The target was a non-specific protein-tyrosine kinase from Bacillales.

Target sequence: MLRLNDMLITESNPSSYISESFRSLRTYIRQQVVGQKDRGTVLLLTSPESGAGKTTMIANIGVSFAQEGKKVALVDCNLHKPALHEIFGMENTGGLSAYLRGGASSKSIVRHGGLELSVVPGGDSLYNAADLLGSERMAELLEELKREYDIILLDSAPALNYTDARLIAGLTDGVILVAKHGRTKREDLRKTKQLMEQASATLVGIVMNQVK

Starting minibinder sequence: NNDDDLIKVLFIIRYEFEGRRYIFALIGKYKTMEEVEAGLKAFKKQVKAFFGDEGPDDNMEVDVFILN

A model of the two together, with the target as the first chain:
């Protein structure tokens, strides 16, 4: 909890306006994503560029669902600059990269994040991250997670800088774009939406924070 | 340094365009309720502009949460 308090405002201060925001947002996300019987829902969060607060957003959304009693998995698919392990105060060893290379099982890469929430850290960075994220092995992982979790949230590299997000997007049940209101350009958000749609992904919505 | 004096707001717009629904959310901070209302108006315009939508505003369902 100590390092988590600085990043996970929803868990550490449940009555703050940030916590209230994520509880409300959770309700609307749930309405948009019709749960399938006996299968979890995979959502990708991405942003046009870095610095939009996406990783913190994913963590807070995930904690909010877990506080509601959902089984949640957060998967760090930003293999270029993984950050979920920092938010949850855990080591970035093994993780998704180890699984994708074939050396680790799906169960061995999952870490406990508190409540009913699990975290798959990114692991060591890979120069061929995009190829592995678009692979059948990634699709197999997501199907396994859908059998064990109610909600699976994927963190990703920025969509305009790397192809990673669009390679994953087609494997998901929906995409949420994260932006900084007043900083993220509308044209960049449109381009990101177009890239997700070209990957056959469904845009669920856009979540913005006002800068300052 | 007047952050504690600001009105913290969550705007949710559920928007229908070309047969699909979308969620737009904005977490904002404003000095007055007049600025909150102006902020919502601007946010609605941004949602329509994002899609290049020239249609009427009646395809939006808006919720506003005051978070203080």
């Amino acid at each position: 909890m100590l390092r988590l308090n600085d990043m996970l405002i929803t868990e550490s201060n449940p009555s703050s306006y940030i916590s209230e925001s994520f509880r409300s947002l959770r309700t609307y996300i749930r309405q948009q994503v019709v749960g399938q019987k006996d299968r979890g829902t995979v959502l990708l969060l991405t942003s046009p560029e870095s610095g939009a607060g996406k990783t913190t957003m994913i963590a807070n959304i995930g904690v909010s669902f877990a506080q509601e009693g959902k089984k949640v998995a957060l998967v760090d698919c930003n293999l270029h600059k993984p950050a979920l392990h920092e938010i949850f105060g855990m080591e970035n060893t093994g993780g998704l990269s180890a699984y994708l290379r074939g050396g680790a099982s799906s169960k061995s890469i999952v870490r406990h994040g508190g409540l009913e929430l699990s975290v798959v850290p990114g692991g060591d960075s890979l120069y061929n991250a995009a190829d592995l994220l678009g692979s059948e092995r990634m699709a197999e992982l997501l199907e396994e997670l859908k059998r064990e979790y109610d909600i699976i949230l994927l963190d990703s590299a920025p969509a305009l800088n790397y192809t990673d997000a669009r390679l994953i997007a087609g494997l998901t049940d929906g995409v949420i774009l994260v932006a900084k209101h007043g900083r993220t350009k509308r044209e960049d958000l449109r381009k990101t939406k177009q890239l997700m749609e070209q990957a056959s992904a469904t845009l669920v919505g856009i979540v913005m924070n006002q800068v300052k | 340094n007047n952050d504690d004096d600001l009105i913290k707001v969550l705007f949710i717009i559920r928007y229908e365009f070309e047969g699909r629904r979308y969620i737009f959310a904005l977490i904002g901070k404003y000095k007055t309720m007049e600025e909150v209302e102006a902020g919502l108006k601007a946010f609605k315009k941004q949602v329509k502009a994002f899609f290049g939508d020239e249609g009427p505003d009646d395809n939006m369902e808006v919720d506003v949460f005051i978070l203080n």

All structures and binding outcomes described here were computed, and none was measured in an assay.

## Design 1: Two amide side chains

Ile23Gln + Phe50Asn was expected to weaken the complex relative to the starting binder, which served as the first parent sequence. Ile23, on the binder's second strand, had rested against target Tyr28 and Gln32 while its backbone paired with Val204 and Ile206. Phe50, on the binder's helix, had lain among target Leu189, Arg190, Lys193 and Ile206. The variant could not be placed reliably on the target. Loss of nonpolar surface was a plausible cause, though neither edit was isolated.

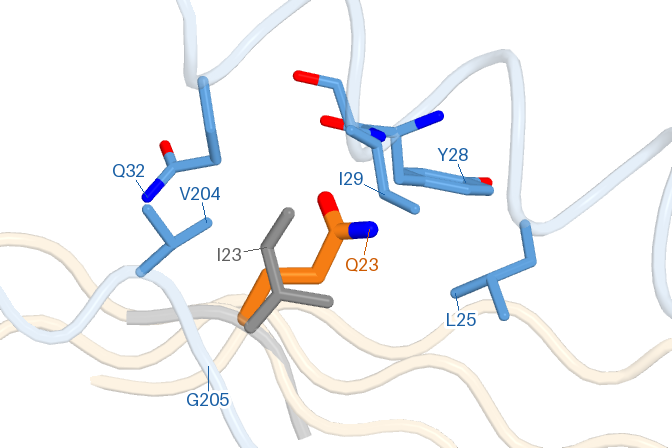
Ile23Gln is laid onto the parent's pose near target Tyr28, Gln32 and Val204, with the old side chain gray, the new one orange and target residues blue. Only one of the repeated predictions is pictured each time, with dashes for its possible hydrogen bonds; the description keeps to bonds found in a majority of the models.

## Design 2: Threonines in the second strand

For Arg20Thr + Gly28Thr, predicted affinity was compromised. Binder Arg20 had made no lasting contact, and Gly28 had only grazed target Gln210. With no dependable model of the new complex, the contacts did not explain the loss.

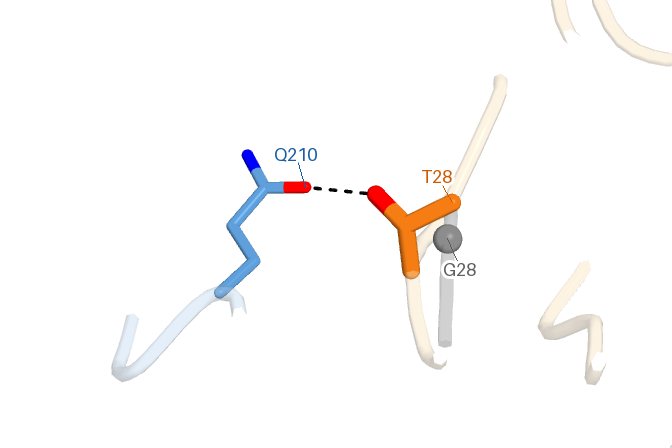
The binder edit Gly28Thr is shown beside target Gln210.

## Design 3: Positions 8, 25 and 49

Lys8Ile + Ala25Val + Ala49Trp, when compared with the parent sequence, produced looser predicted binding. In the parent, Lys8 touched target Tyr17, Ala49 touched target Arg186, and Ala25 sat against target Val207 while pairing with the backbone of Ile206 and Met208. No clear binding arrangement emerged for the variant. Enlarging either alanine may have crowded a place where the chains ran close together.

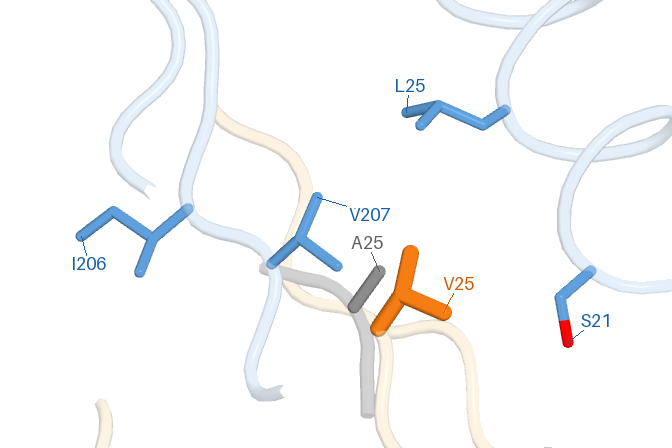
The binder edit Ala25Val is shown with target Ser21, Leu25, Ile206 and Val207.

## Design 4: The C-terminal loop

With Leu67Tyr adopted, the target was predicted to be held far more tightly. Binder Leu67 had contacted only target Tyr17, whereas the tyrosine reached both Tyr17 and Glu20. An aromatic ring with a polar tip probably suited this partly aromatic, partly charged helix surface. Elsewhere, binder Ile27 exchanged target Ser21 for Phe22, and binder Phe51 left target Lys193. This design became the parent sequence.

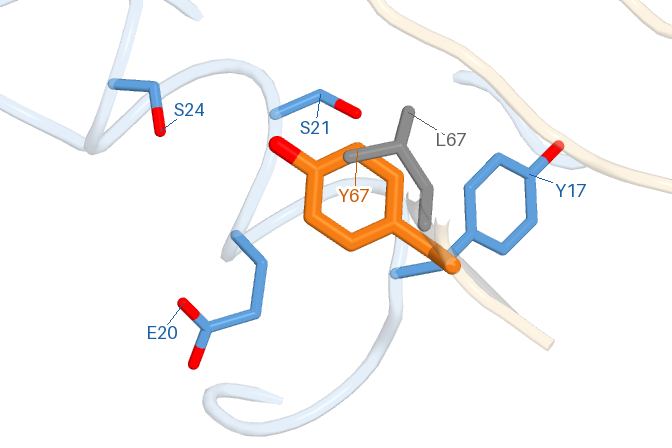
The binder edit Leu67Tyr is shown with target Tyr17, Glu20, Ser21 and Ser24.

## Design 5: Positions 10 and 46

The Leu10His + Gln46Leu variant lost predicted affinity. Binder His10 kept the leucine's contact with target Ser21, added a hydrogen bond to its backbone and reached Leu25. Binder Leu46 leaned on target Met208, giving up the glutamine's hydrogen bond to His181, while binder Phe65 parted from target Tyr28. These losses, or the cost of burying a polar histidine, may have outweighed the new contacts.

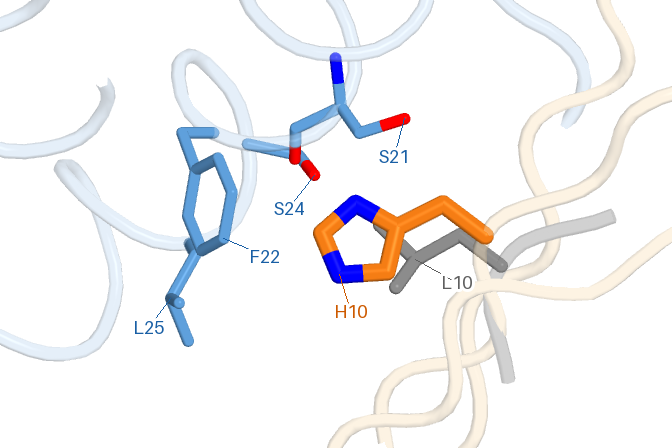
The binder edit Leu10His is shown with target Ser21, Phe22, Ser24 and Leu25.

## Design 6: Positions 22 and 25

The binder was altered by Tyr22Leu + Ala25Trp, and its modelled grip was thereby greatly loosened. Trp25 preserved the backbone pairing and reached beyond target Val207 to Ser21 and Leu25. Binder Leu22 kept target Leu203 and gained Val204, but lost Lys193. The whole binder shifted, separating its Lys8, Ile12 and Ile23 from target Tyr17, Tyr28 and Gln32, respectively. The bulky indole may have acted as a wedge, making local contacts at the expense of others.

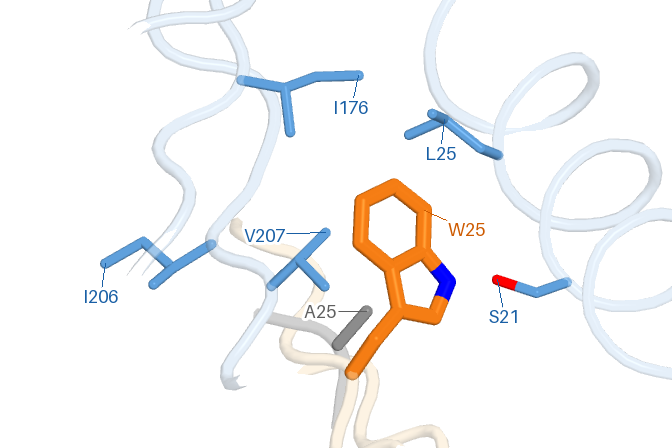
The binder edit Ala25Trp is shown with target Ser21, Leu25, Ile176 and Val207.

## Design 7: Second and third strands

Ala25Gly + Tyr30Leu + Asp63Val was expected to weaken the complex severely. Gly25 retained the backbone hydrogen bonds but had no methyl group to set against target Val207, and binder Leu30 scarcely reached target Gln210, where the tyrosine had rested. Binder Val63 touched target Met7, Ile9 and Tyr28 but could not reproduce the aspartate's hydrogen bond to Tyr28. Any of these losses could have mattered, as could glycine's tendency to destabilize a strand.

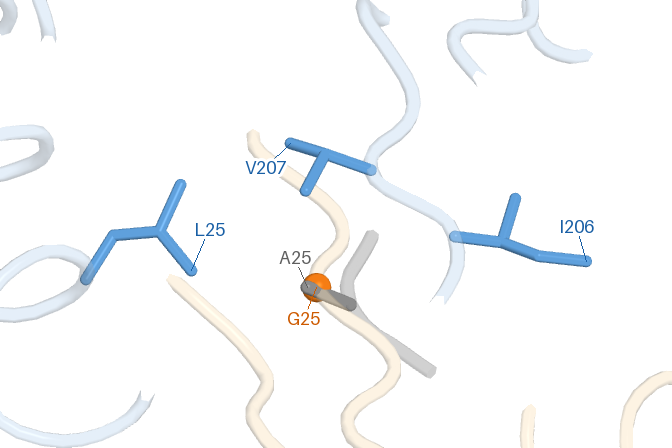
The binder edit Ala25Gly is shown with target Leu25, Ile206 and Val207.

## Design 8: Position 23

For Ile23Asn, computed affinity was severely compromised. The isoleucine had combined packing against target Tyr28 and Gln32 with backbone pairing to Val204 and Ile206, and the variant yielded no trustworthy complex. This single edit suggested that position 23 needed a nonpolar side chain, perhaps to shield the paired strands from water. The glutamine in design 1 fitted the same reading.

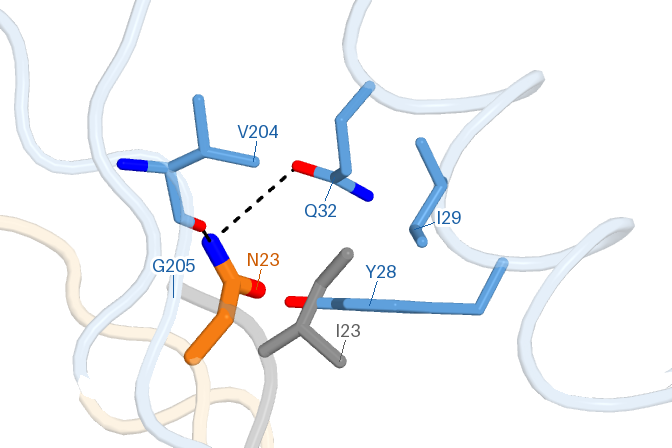
The binder edit Ile23Asn is shown with target Tyr28, Ile29, Gln32 and Val204.

## Design 9: Positions 14, 29 and 50

Arg14Leu + Lys29Trp + Phe50Asp gave looser predicted binding than the parent sequence. Leu14 lost the arginine's contact with target Tyr28, while binder Trp29 added packing against target Gln210 and Val211. Binder Asp50 touched only target Arg186, abandoning the ring's seat among Leu189, Arg190, Lys193 and Ile206. That seat probably favored a hydrophobic group despite its positive charges, since arginine and lysine also offer long nonpolar stems, but the edits' effects could not be separated.

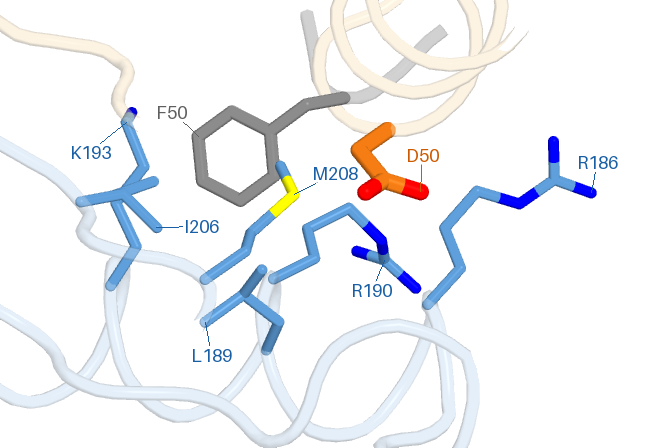
The binder edit Phe50Asp is shown with target Arg186, Leu189, Arg190, Lys193 and Ile206.

## Design 10: Position 12

With Ile12Gln in place, the target was predicted to be held far more weakly. Ile12, on the binder's first strand, had lain against the ring of target Tyr28, whereas the glutamine merely brushed Ser21. The binder moved, and although some new contacts formed, its Lys8, Tyr22 and Ile23 lost target Tyr17, Lys193 and Gln32, respectively. The compact, branched isoleucine apparently helped to set the sheet's position against the target helix.

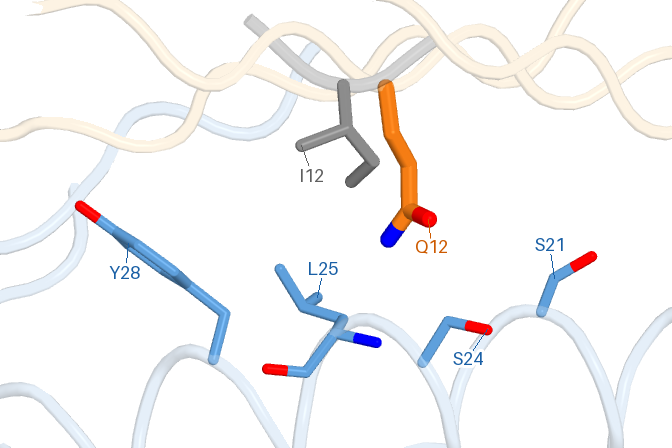
The binder edit Ile12Gln is shown with target Ser21, Ser24, Leu25 and Tyr28.

## Design 11: Positions 24, 25 and 49

The Phe24His + Ala25Val + Ala49Phe variant suffered a large loss of predicted affinity. The original residues had touched target Ile206, Val207 and Arg186, respectively, and their replacements could not be located with confidence. As in design 3, both alanines had grown, so crowding was again a possible cause. Histidine also offered a more polar partner to target Ile206.

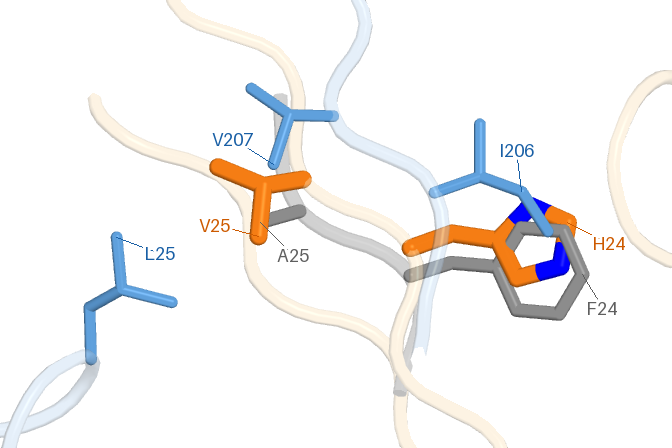
The binder edits Phe24His + Ala25Val are shown with target Leu25, Ile206 and Val207.

## Design 12: Positions 9 and 46

The binder was altered by Val9Met + Gln46Glu, and its modelled grip was thereby tightened. Val9 had made no steady contact, and Met9 only skimmed target Tyr17. Binder Glu46 kept the hydrogen bond to target His181 and also settled against that residue, while the backbone of binder Gly28 gained a hydrogen bond to target Tyr17. A carboxylate may have been a better partner for histidine than an amide, though neither edit was tested alone. Both passed into the new parent sequence.

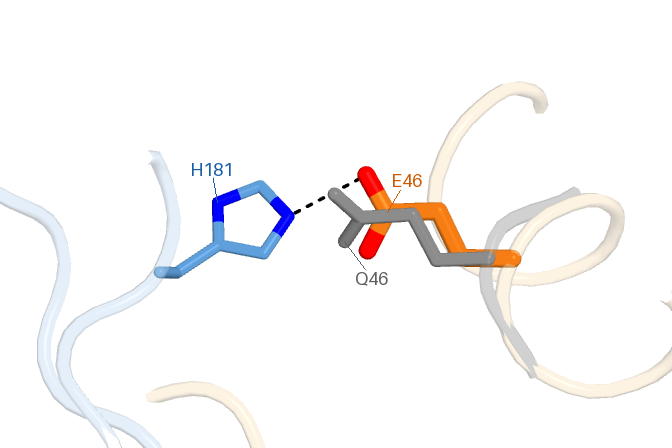
The binder edit Gln46Glu is shown beside target His181.

## Design 13: Positions 8, 27 and 28

Lys8Asp + Ile27Gln + Gly28Gln was expected to weaken the complex greatly. Asp8 and Gln28 formed hydrogen bonds to target Tyr17 and His181, respectively. Binder Gln27, however, lost the isoleucine's packing against target Tyr17 and Phe22, and its backbone paired with Met208 but no longer with Gln210. The new polar contacts seemingly could not compensate for lost hydrophobic packing and a frayed strand pairing.

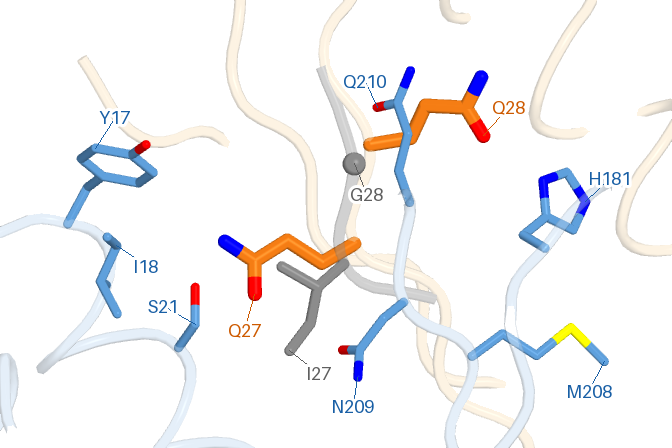
The binder edits Ile27Gln + Gly28Gln are shown with target Tyr17, His181, Met208 and Gln210.

## Design 14: Position 28

For Gly28Leu, predicted affinity was sharply compromised. The glycine's backbone had bonded to target Tyr17, and the leucine variant found no well-defined position on the target. Threonine and glutamine here had also appeared in poorer designs, suggesting that the site lacked room for a larger side chain or required glycine's backbone freedom.

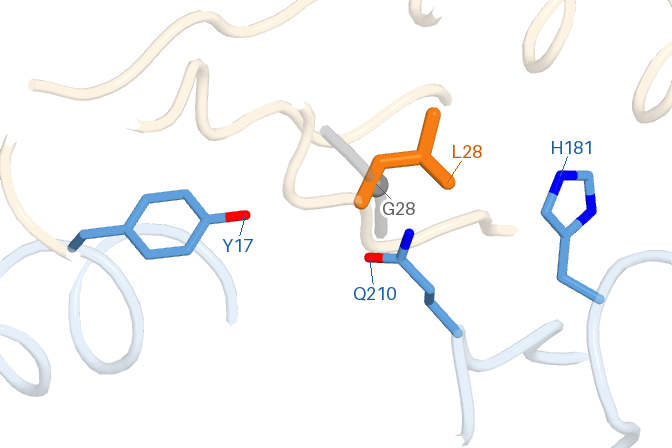
The binder edit Gly28Leu is shown with target Tyr17, His181 and Gln210.

## Design 15: Helix and C-terminal loop

Ala49Asp + Tyr67Leu, compared with the parent sequence, produced far looser computed binding. Asp49 kept the backbone hydrogen bond to target Arg190 but no longer rested on Arg186. Binder Leu67 retained target Tyr17 and lost Glu20, while binder Ile27 and Gly28 both lost their contacts with Tyr17. The result agreed with the preference for tyrosine seen in design 4, although the aspartate may have added to the cost.

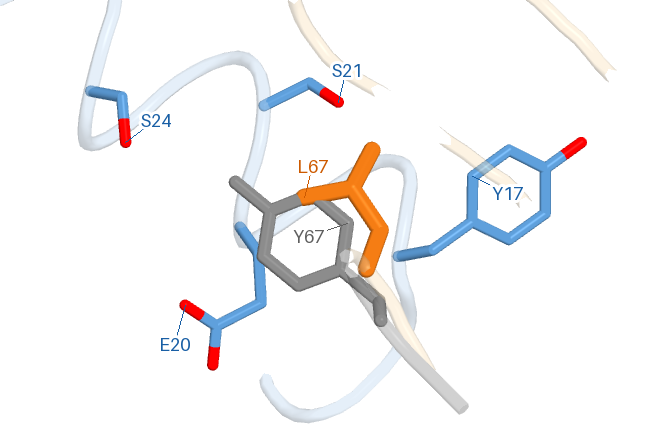
The binder edit Tyr67Leu is shown with target Tyr17, Glu20, Ser21 and Ser24.

## Design 16: Positions 12 and 49

With Ile12Tyr + Ala49Glu in place, the target was predicted to be held much more weakly. The edits replaced side chains that had touched target Tyr28 and Arg186, and the resulting complex was too uncertain to interpret. Tyrosine may have been too bulky for the isoleucine's place, and any attraction between the glutamate and target Arg186 was evidently insufficient to offset the losses.

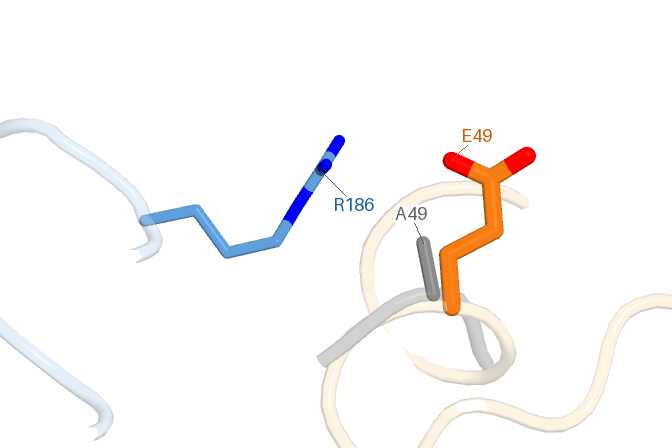
Ala49Glu is laid onto the parent's pose beside target Arg186.

## Design 17: Positions 23, 27 and 52

The Ile23Leu + Ile27Phe + Gly52Asp variant gained predicted affinity. Leu23 kept the isoleucine's contacts and added target Ile29. Binder Phe27 preserved the strand pairing and, leaving target Tyr17, nestled among Ser21, Phe22, Leu25, Met57 and Val207. Binder Asp52 formed a salt bridge with target Arg190 from a loop position that had made no steady contact.

Elsewhere, binder Arg14 and Tyr67 gained hydrogen bonds to target Gln31 and Ser24, respectively, while binder Gly28 lost its bond to target Tyr17. Fuller hydrophobic packing and the charge pair were both plausible contributors, but no edit could be credited alone. All three were kept.

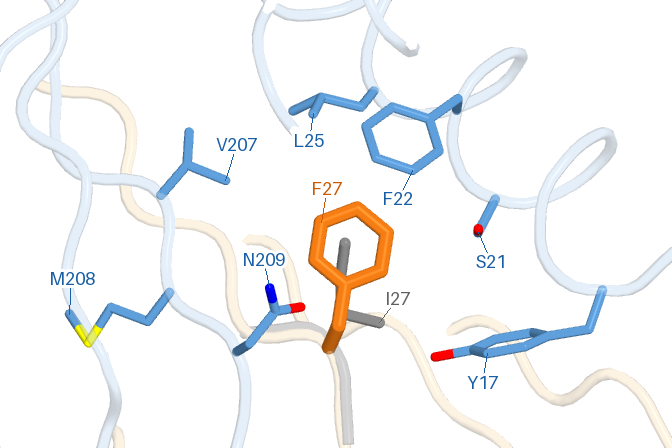
The binder edit Ile27Phe is shown with target Tyr17, Ser21, Phe22, Leu25 and Val207.

## What the predictions favored

Design 17 was the best overall, carrying Val9Met + Ile23Leu + Ile27Phe + Gln46Glu + Gly52Asp + Leu67Tyr. It was predicted to bind far better than the starting sequence, and its interface was modelled with confidence.

Final sequence: NNDDDLIKMLFIIRYEFEGRRYLFALFGKYKTMEEVEAGLKAFKKEVKAFFDDEGPDDNMEVDVFIYN

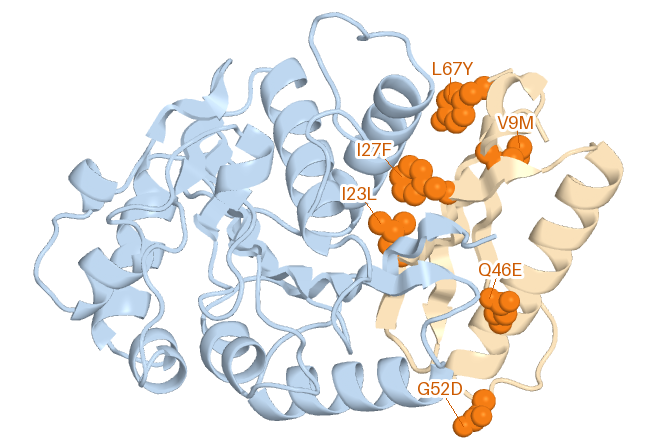
The final complex is shown with the target pale blue, the binder pale orange and the side chains that differ from the start as orange spheres.

The predictions favored a binder whose second strand paired, through positions 23, 25 and 27, with the target backbone from Val204 to Gln210. The preferred side chains were aliphatic at 23, alanine at 25 and large and hydrophobic at 27, followed by glycine at 28. Against the target's helical surface, they favored binder Ile12 beside target Tyr28, with Asp63 hydrogen-bonding to the same residue, and binder Tyr67 along target Tyr17 and Glu20. That tyrosine was the only gain traced to a single edit. In and after the binder's helix, the best design placed Glu46 by target His181, a small Ala49 by Arg186, an aromatic Phe50 against Leu189 and Ile206, and an acidic Asp52 by Arg190.

The clearest things to avoid, each tested alone, were a polar amide at binder position 12 or 23 and a bulky leucine at 28. Combined edits also argued, less directly, against replacing Ala25 or Ala49 and against polar residues at 27 or 50. Added contacts brought no predicted benefit in designs that displaced the binder or shortened its strand pairing.